Tuning a nanobody against a bacterial carboxypeptidase regulatory-like domain

A phenylalanine on a beta strand marks this site, with a leucine and a valine on nearby strands and polar loops at the edges. It belongs to our target, a bacterial carboxypeptidase regulatory-like domain-containing protein. All the structures and binding effects here are computed, and none has been measured.

The target: MAESVCVVVHFLDGSLLKGTTRDFRPNCSSFHLIPADGTSPVEVLCRHLKAIFFVKDLAGKRQRRDIRGFLAAPGKTEQGLKISVLFKDGEFLCGHSLTYAADREGFFMFPADPGSNNIRIYVNKSAAVEIKAGPGADVLARQMLRKRTA

The starting nanobody: QVKLEESGGGSVQTGGSLRLTCAASGRTFSIKLTGWFRQAPGKEREFVSGIFRSGIMTGYADSVKGRFTISRDNAKNTVDLQMNSLKPEDTAIYYCAAATEVRGFGGTEYYDYWGQGTQVTVSS

Backbone model:
Amino acid sequence: MAESVCVVVHFLDGSLLKGTTRDFRPNCSSFHLIPADGTSPVEVLCRHLKAIFFVKDLAGKRQRRDIRGFLAAPGKTEQGLKISVLFKDGEFLCGHSLTYAADREGFFMFPADPGSNNIRIYVNKSAAVEIKAGPGADVLARQMLRKRTA
Amino acid sequence: QVKLEESGGGSVQTGGSLRLTCAASGRTFSIKLTGWFRQAPGKEREFVSGIFRSGIMTGYADSVKGRFTISRDNAKNTVDLQMNSLKPEDTAIYYCAAATEVRGFGGTEYYDYWGQGTQVTVSS
């Protein structure tokens, strides 16, 4: 039996749904979410996604904000390419990806913040205004930190 | 701020159909989720169906999936519930509800505004 995982599904329209899933795969056209409120499973069309956050706890981490940036020294067990994502709605994520590719519609990333409630994040590239890889990811992260002073 | 009015309730025989309409007025642009709930005598209010304003997601209770269809018309500010293959167990007061934020479908605590309800009675 495929293991159910806790997710927070963010849609391009700004809505979100929390629940579990066991059939999400990259490159699928749709998957099923079992909402946390006990309603019948819903079909989610992948073209409507902003991102899927795979989480440790559906309640989240009260008042904790993930670190917005990369730690000074990358771990020696590097988990892929540095990635920074600025979404069209202004949300910014930093992490590493083993699956980022220019010709794919979406990819997984792992958060840079080791204390994050997010285990991994699936990003729909069409929801992003900017995605930077490698050294460019650090540059974008620094730019986003400076913008917050505004 | 937002007012919801249900219409289309009534009596039908088992196997029949009804179409409920929820008309929203007031500051309707703030609504992001509309749902239908029902309450039979002696029972708690239960979720029936819901739809995002954007139309990208709909949800159904297991008991109605395949028989009921929710749809919306943003130009008219209405949300309809087409109820087919009705059973006596569907007898209840049906309430329209609306939310300014989407947190899920099935919890009554997710909804900010409620209509007065419309009776649906399904006879054997």
């Amino acid at each position: 039996m495929a293991e159910s995982v806790c997710v927070v599904v963010h849609f391009l329209d700004g809505s979100l749904l929390k629940g579990t899933t066991r059939d999400f795969r990259p490159n699928c056209s749709s998957f099923h979410l079992i909402p946390a409120d006990g309603t019948s499973p819903v079909e989610v069309l992948c073209r409507h996604l902003k991102a899927i956050f795979f989480v440790k706890d559906l309640a989240g981490k009260r008042q904790r904000r993930d670190i917005r940036g990369f730690l000074a020294a990358p771990g020696k067990t590097e988990q892929g390419l540095k990635i920074s994502v600025l979404f069209k709605d202004g949300e910014f994520l930093c992490g590493h990806s083993l699956t980022y590719a220019a010709d794919r519609e979406g990819f997984f990333m792992f958060p840079a913040d080791p204390g994050s409630n997010n285990i991994r994040i699936y990003v729909n590239k069409s929801a992003a205004v900017e995605i930077k890889a490698g050294p460019g990811a650090d540059v974008l992260a620094r730019q986003m930190l400076r913008k917050r002073t505004a | 701020q937002v007012k919801l009015e249900e219409s289309g309730g009534g009596s039908v025989q088992t196997g029949g159909s009804l179409r409920l309409t929820c008309a929203a007025s007031g500051r309707t642009f703030s609504i992001k989720l509309t749902g239908w709930f029902r309450q039979a005598p002696g029972k708690e209010r239960e979720f029936v169906s819901g739809i995002f304003r954007s139309g990208i997601m709909t949800g159904y209770a297991d008991s109605v999936k395949g028989r009921f269809t929710i749809s919306r018309d943003n130009a008219k500010n209405t949300v309809d519930l087409q109820m087919n293959s009705l059973k006596p167990e569907d007898t209840a007061i049906y309430y329209c509800a609306a939310a300014t934020e989407v947190r899920g479908f099935g919890g009554t605590e997710y909804y900010d505004y409620w209509g007065q309800g419309t009776q649906v009675t399904v006879s054997s």

Numbering runs sequentially along each chain, with no antibody scheme. In the starting model, the binder's CDR2 loop covers that phenylalanine, target F11, while its framework and CDR3 meet the target loop running from D37 to P41. Each mutant is made from the working design, the best binder so far, and compared with it.

With G59P, the interaction with the target is predicted to suffer badly. G59, in CDR2, only grazes target V42, and the proline mutant has no reliable docked model. Proline restricts the backbone, which this binding arrangement may not accommodate.

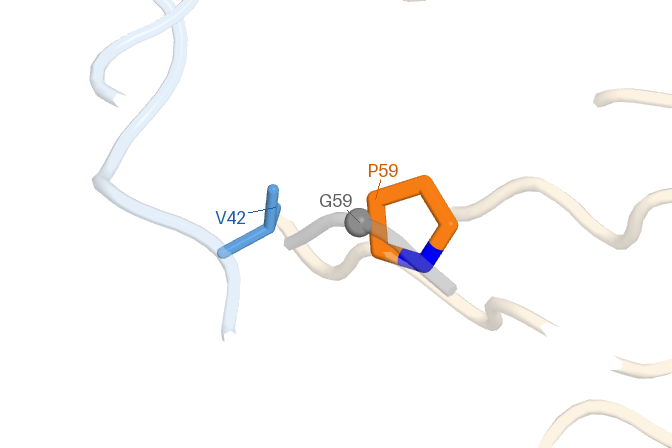
G59P near target V42, with the old side chain in gray, the new one in orange and target residues in blue. Throughout, dashed lines are the polar contacts of just the one model drawn; some don't hold up in repeat predictions, and the text doesn't count them.

Carrying F52N/G107D, the modelled complex appears far less stable than the working design's, and its geometry is uncertain. F52, in CDR2, lies against target F11, S15 and L17, while G107, in CDR3, skims target D37. Asparagine gives up a broad hydrophobic ring and aspartate brings negative charge near another acid, so either could be responsible.

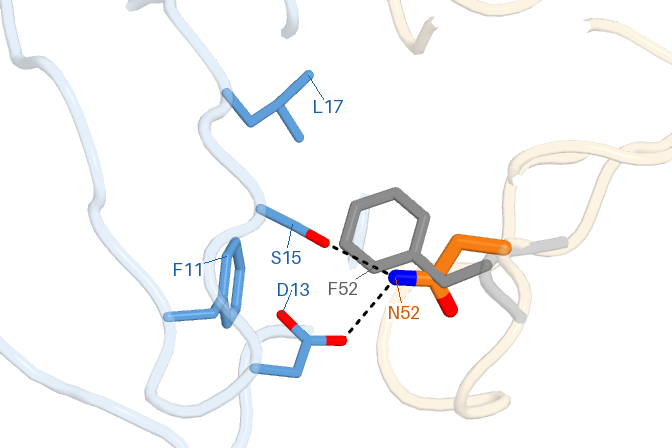
F52N with target F11, D13, S15 and L17.

The computed binding call for F105Y/Y110H is a large loss. In CDR3, F105 rests on target L17 and hydrogen-bonds to target D37 through its backbone, and Y110 leans on D37 too. The mutant cannot be placed with confidence. Burying a new hydroxyl at 105 might be costly, but the two replacements are not separated.

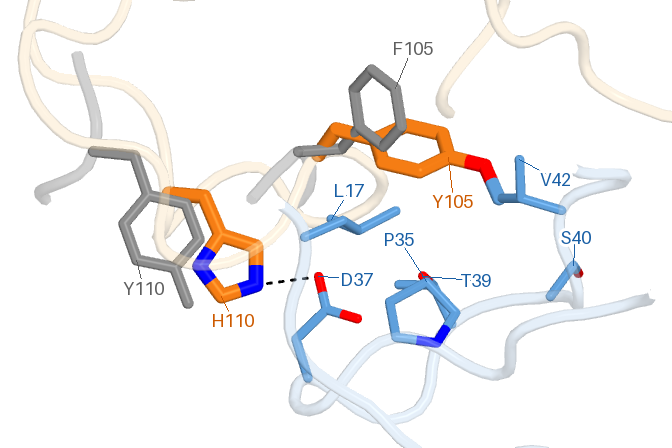
F105Y/Y110H with target L17, D37, T39 and V42.

Set I56A/F105L against the working design, and the predicted advantage goes to the mutant. In CDR2, A56 keeps isoleucine's contacts with target F11 and H48 and adds a backbone-to-backbone hydrogen bond with target L45, while binder T58 forms another with target E43. L105 retains the L17 and D37 contacts and also reaches target T39, to which the backbone of binder G106 now bonds. In exchange, binder S54 leaves target D13 and binder M57 leaves F11.

Smaller side chains may let the backbones approach and pair like neighboring strands, though neither replacement can claim the credit alone. Both enter the working design.

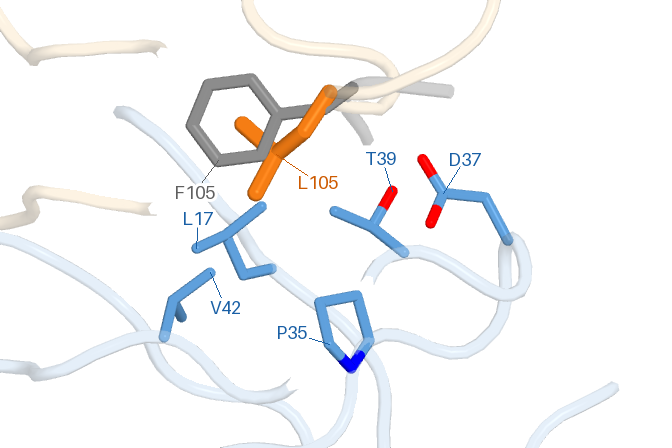
F105L with target L17, D37, T39 and V42.

When G59P is made on this new background, the predicted interaction is essentially unaffected. Proline sits against target V42, which glycine only brushed, and binder M57 gains target F11, L17 and V44. However, binder T58 loses its backbone bond to E43, and F52 slips off target S15. These effects may cancel, and glycine stays. Comparison with the earlier G59P shows how much a replacement can depend on its surroundings.

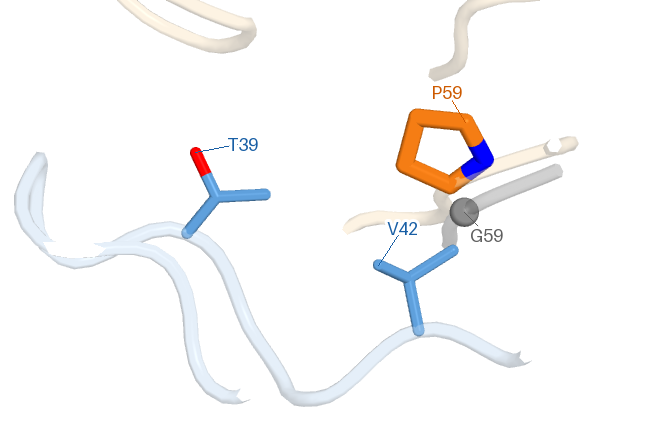
G59P with target T39 and V42.

With F52L/Y110L, the complex is expected to be much less stable. Leucine at 52 keeps target F11 but loses S15 and L17, and leucine at 110 hardly reaches target D37. Binder S54 regains its hydrogen bond to D13, but L105 and G106 both let go of target T39. Leucine seems unable to span the surface that the ring at 52 covers, although the replacement at 110 may contribute.

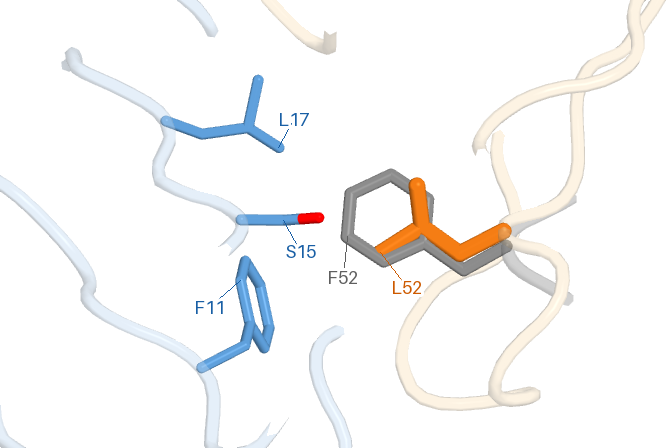
F52L with target F11, S15 and L17.

For V102T, the predicted call on binding is a loss. In this background V102, in CDR3, touches target S15 and L17. Threonine keeps S15 and hydrogen-bonds to the backbone of target L16, but loses L17. The two side chains have nearly the same shape, which suggests that nonpolar contact here is worth more than the hydroxyl's new bond.

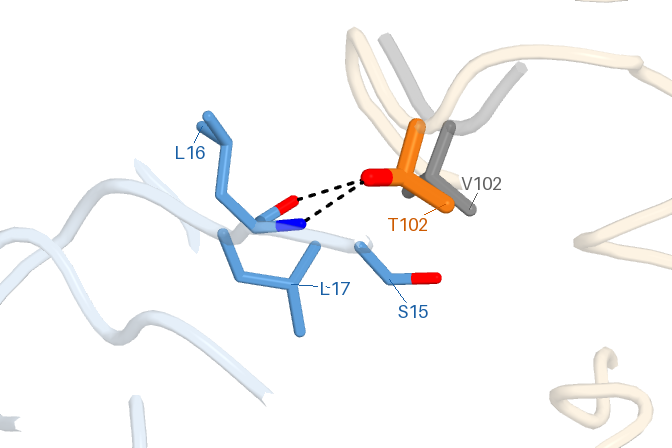
V102T with target S15, L16 and L17.

Between F52L/L105F and the working design, the computed advantage lies heavily with the working design. No trustworthy pose emerges. The mutant removes the ring over target F11, S15 and L17 and restores the bulkier starting residue beside L17 and T39. Both changes could hurt, and phenylalanine at 105 does not rescue leucine at 52.

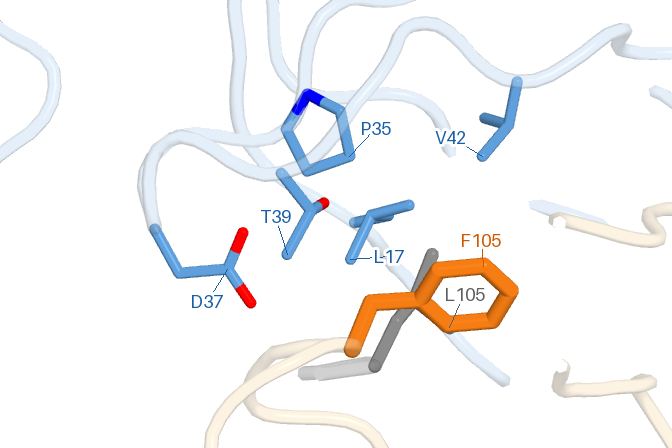
L105F with target L17, D37, T39 and V42.

The modelled interaction suffers severely with F52I, which yields no dependable complex. Because this replacement comes alone, it shows that hydrophobicity is not enough at 52. A flat ring probably bridges target F11, S15 and L17 in a way that branched isoleucine cannot, in keeping with the mutants that carry leucine or asparagine there.

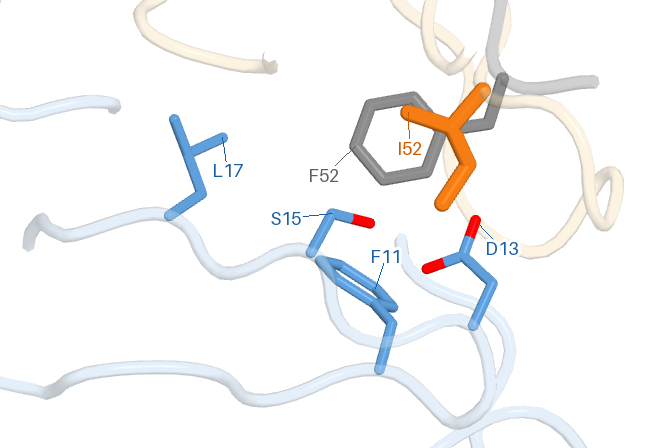
F52I with target F11, D13, S15 and L17.

Carrying Y110N, the predicted complex appears about as stable as before. Tyrosine lies against target D37, whereas the shorter asparagine makes only glancing contact. The ring therefore seems to add little, which points to the partner replacements as the likelier trouble in the earlier pairs involving 110. The working design is unchanged.

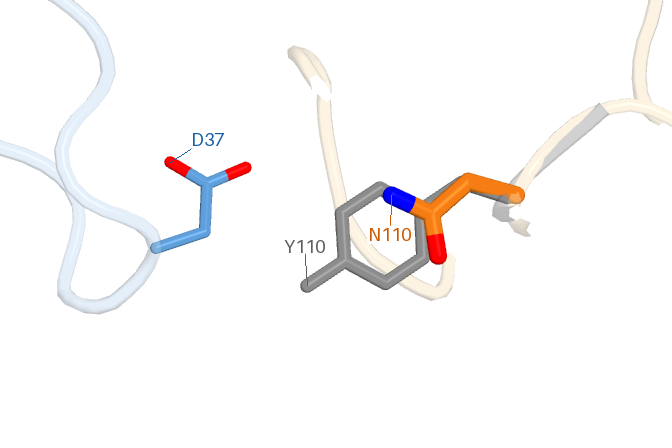
Y110N beside target D37.

The binding prediction for G59R/G106A is a heavy loss, with no settled pose. G59 lies close to target V42, and the backbone of G106 hydrogen-bonds to target D37 and T39. A long, charged arginine may not fit beside the valine, or alanine's methyl may disturb the CDR3 turn that makes those bonds.

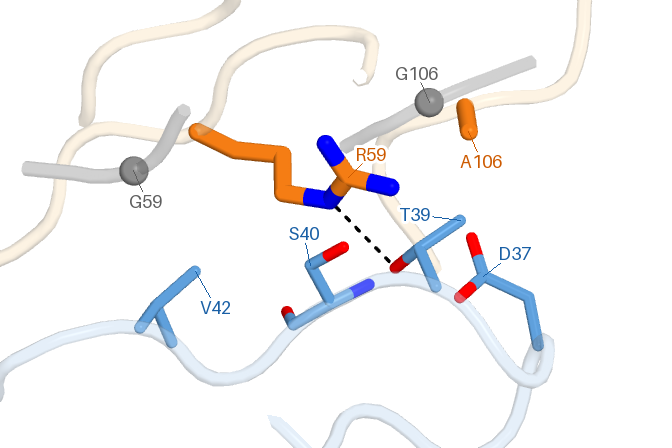
G59R/G106A with target D37, T39, S40 and V42.

Weighing G104Y/G106K against the working design, the prediction favors the working design. In CDR3, Y104 makes fuller contact with target D37 than glycine did, but binder Y110 loses its own contact there. K106 keeps the backbone bond to D37 and drops the one to T39. Even with a positive charge near the aspartate, the pair may cost the loop its close fit.

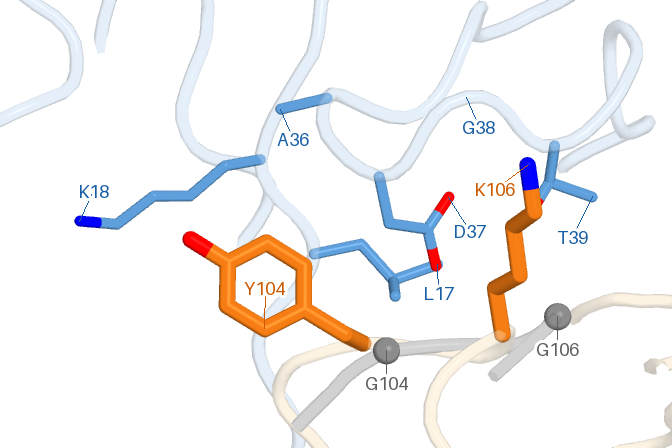
G104Y/G106K with target L17, D37 and T39.

With E101R/Y110Q, the interaction is predicted to benefit. Position 101, in CDR3, has no lasting target contact as either residue, and glutamine at 110 gives up tyrosine's contact with target D37. The gains come elsewhere: binder V102 pairs its backbone with that of target L16, binder R103 settles against L16, and framework D62 adds a backbone bond to target S40. The binder's T58 loses its bond to E43, and its L105 leaves L17.

CDR3 may have shifted, or a more positive loop may suit the acidic D37, but direct contacts do not explain the gain or divide the credit. Both replacements are carried forward.

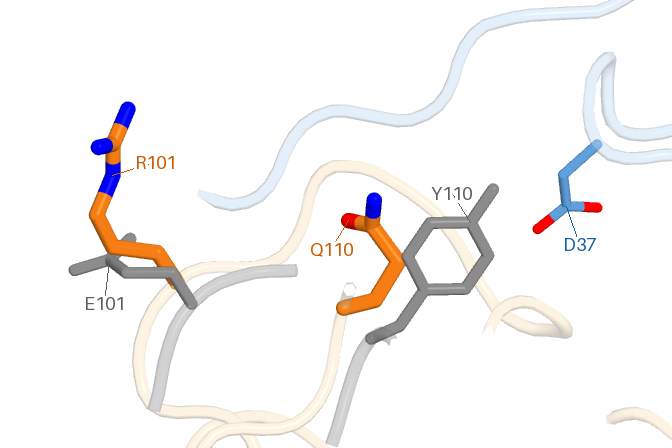
E101R/Y110Q with target D37.

Carrying M57V, the computed complex appears more stable than the working design's. Methionine at this CDR2 position now touches only target V42, whereas valine touches F11, L17 and V42 together. Compact and well suited to a strand-like backbone, valine plausibly nestles among them better than the flexible methionine. It joins the working design.

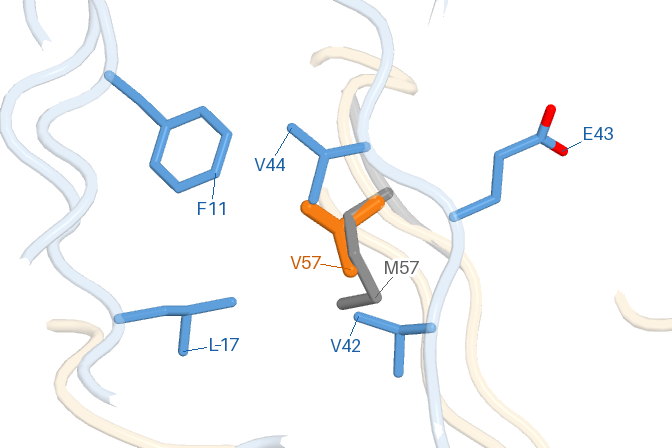
M57V with target F11, L17 and V42.

The computed call for G59K/G106A is a large loss, and the binder finds no convincing position. As with G59R/G106A, a long basic side chain replaces the glycine near target V42, and a methyl is added where the backbone bonds to target D37 and T39. Crowding at either spot could explain it, since neither replacement is tried alone.

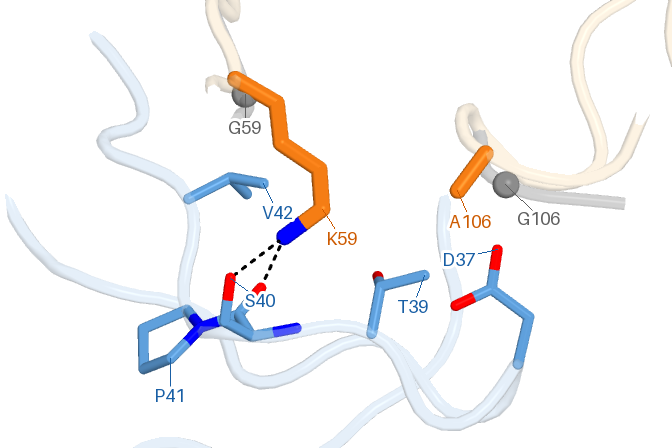
G59K/G106A with target D37, T39 and V42.

In V57F/G104D versus the working design, predicted binding strongly favors the working design. V57 fits among target F11, L17 and V42, and G104 lightly touches target L16, L17 and D37. The mutant gives no credible pose. Phenylalanine may overfill valine's space, aspartate may repel D37, or both.

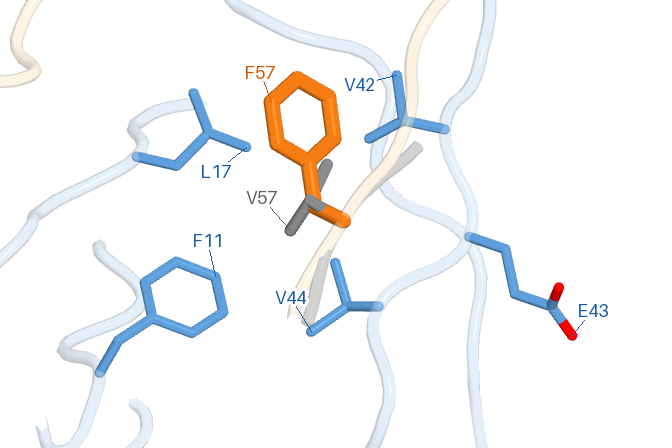
V57F with target F11, L17, V42 and V44.

The best design overall is I56A/M57V/E101R/F105L/Y110Q. It is predicted to bind far better than the starting nanobody, and its interface is modelled with confidence.

Its sequence: QVKLEESGGGSVQTGGSLRLTCAASGRTFSIKLTGWFRQAPGKEREFVSGIFRSGAVTGYADSVKGRFTISRDNAKNTVDLQMNSLKPEDTAIYYCAAATRVRGLGGTEQYDYWGQGTQVTVSS

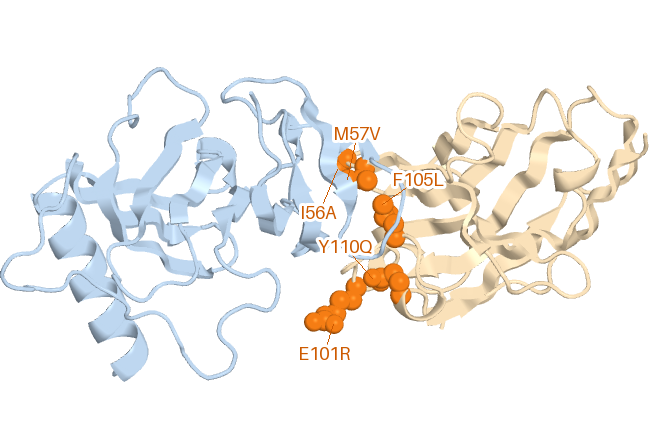
The final complex, with the target in pale blue, the binder in pale orange and the side chains that differ from the start as orange spheres.

The predictions favor a binder that covers the target's F11, L17 and V42 with closely fitting nonpolar side chains. That means phenylalanine at binder position 52, valine at 57, and valine at 102 beside target S15. They also favor alanine at 56 together with leucine at 105, the first against target F11 and H48 and the second against T39 and V42.

Around this core, backbone hydrogen bonds join binder A56 to target L45, V102 to L16, L105 to D37, and G106 to D37 and T39. At the rim, binder K32 bonds to the backbone of target D13, D62 bonds to S40, F47 meets T39 and R103 meets L16. Position 110 can be polar and needs no ring, and glutamine there does well alongside arginine at 101.

The models argue against losing the ring at 52 or putting threonine at 102. With less certainty, because these changes come in pairs, they also discourage a bulky ring at 57, long basic residues at 59, and replacing the CDR3 glycines at 104, 106 and 107, particularly with an acid near target D37.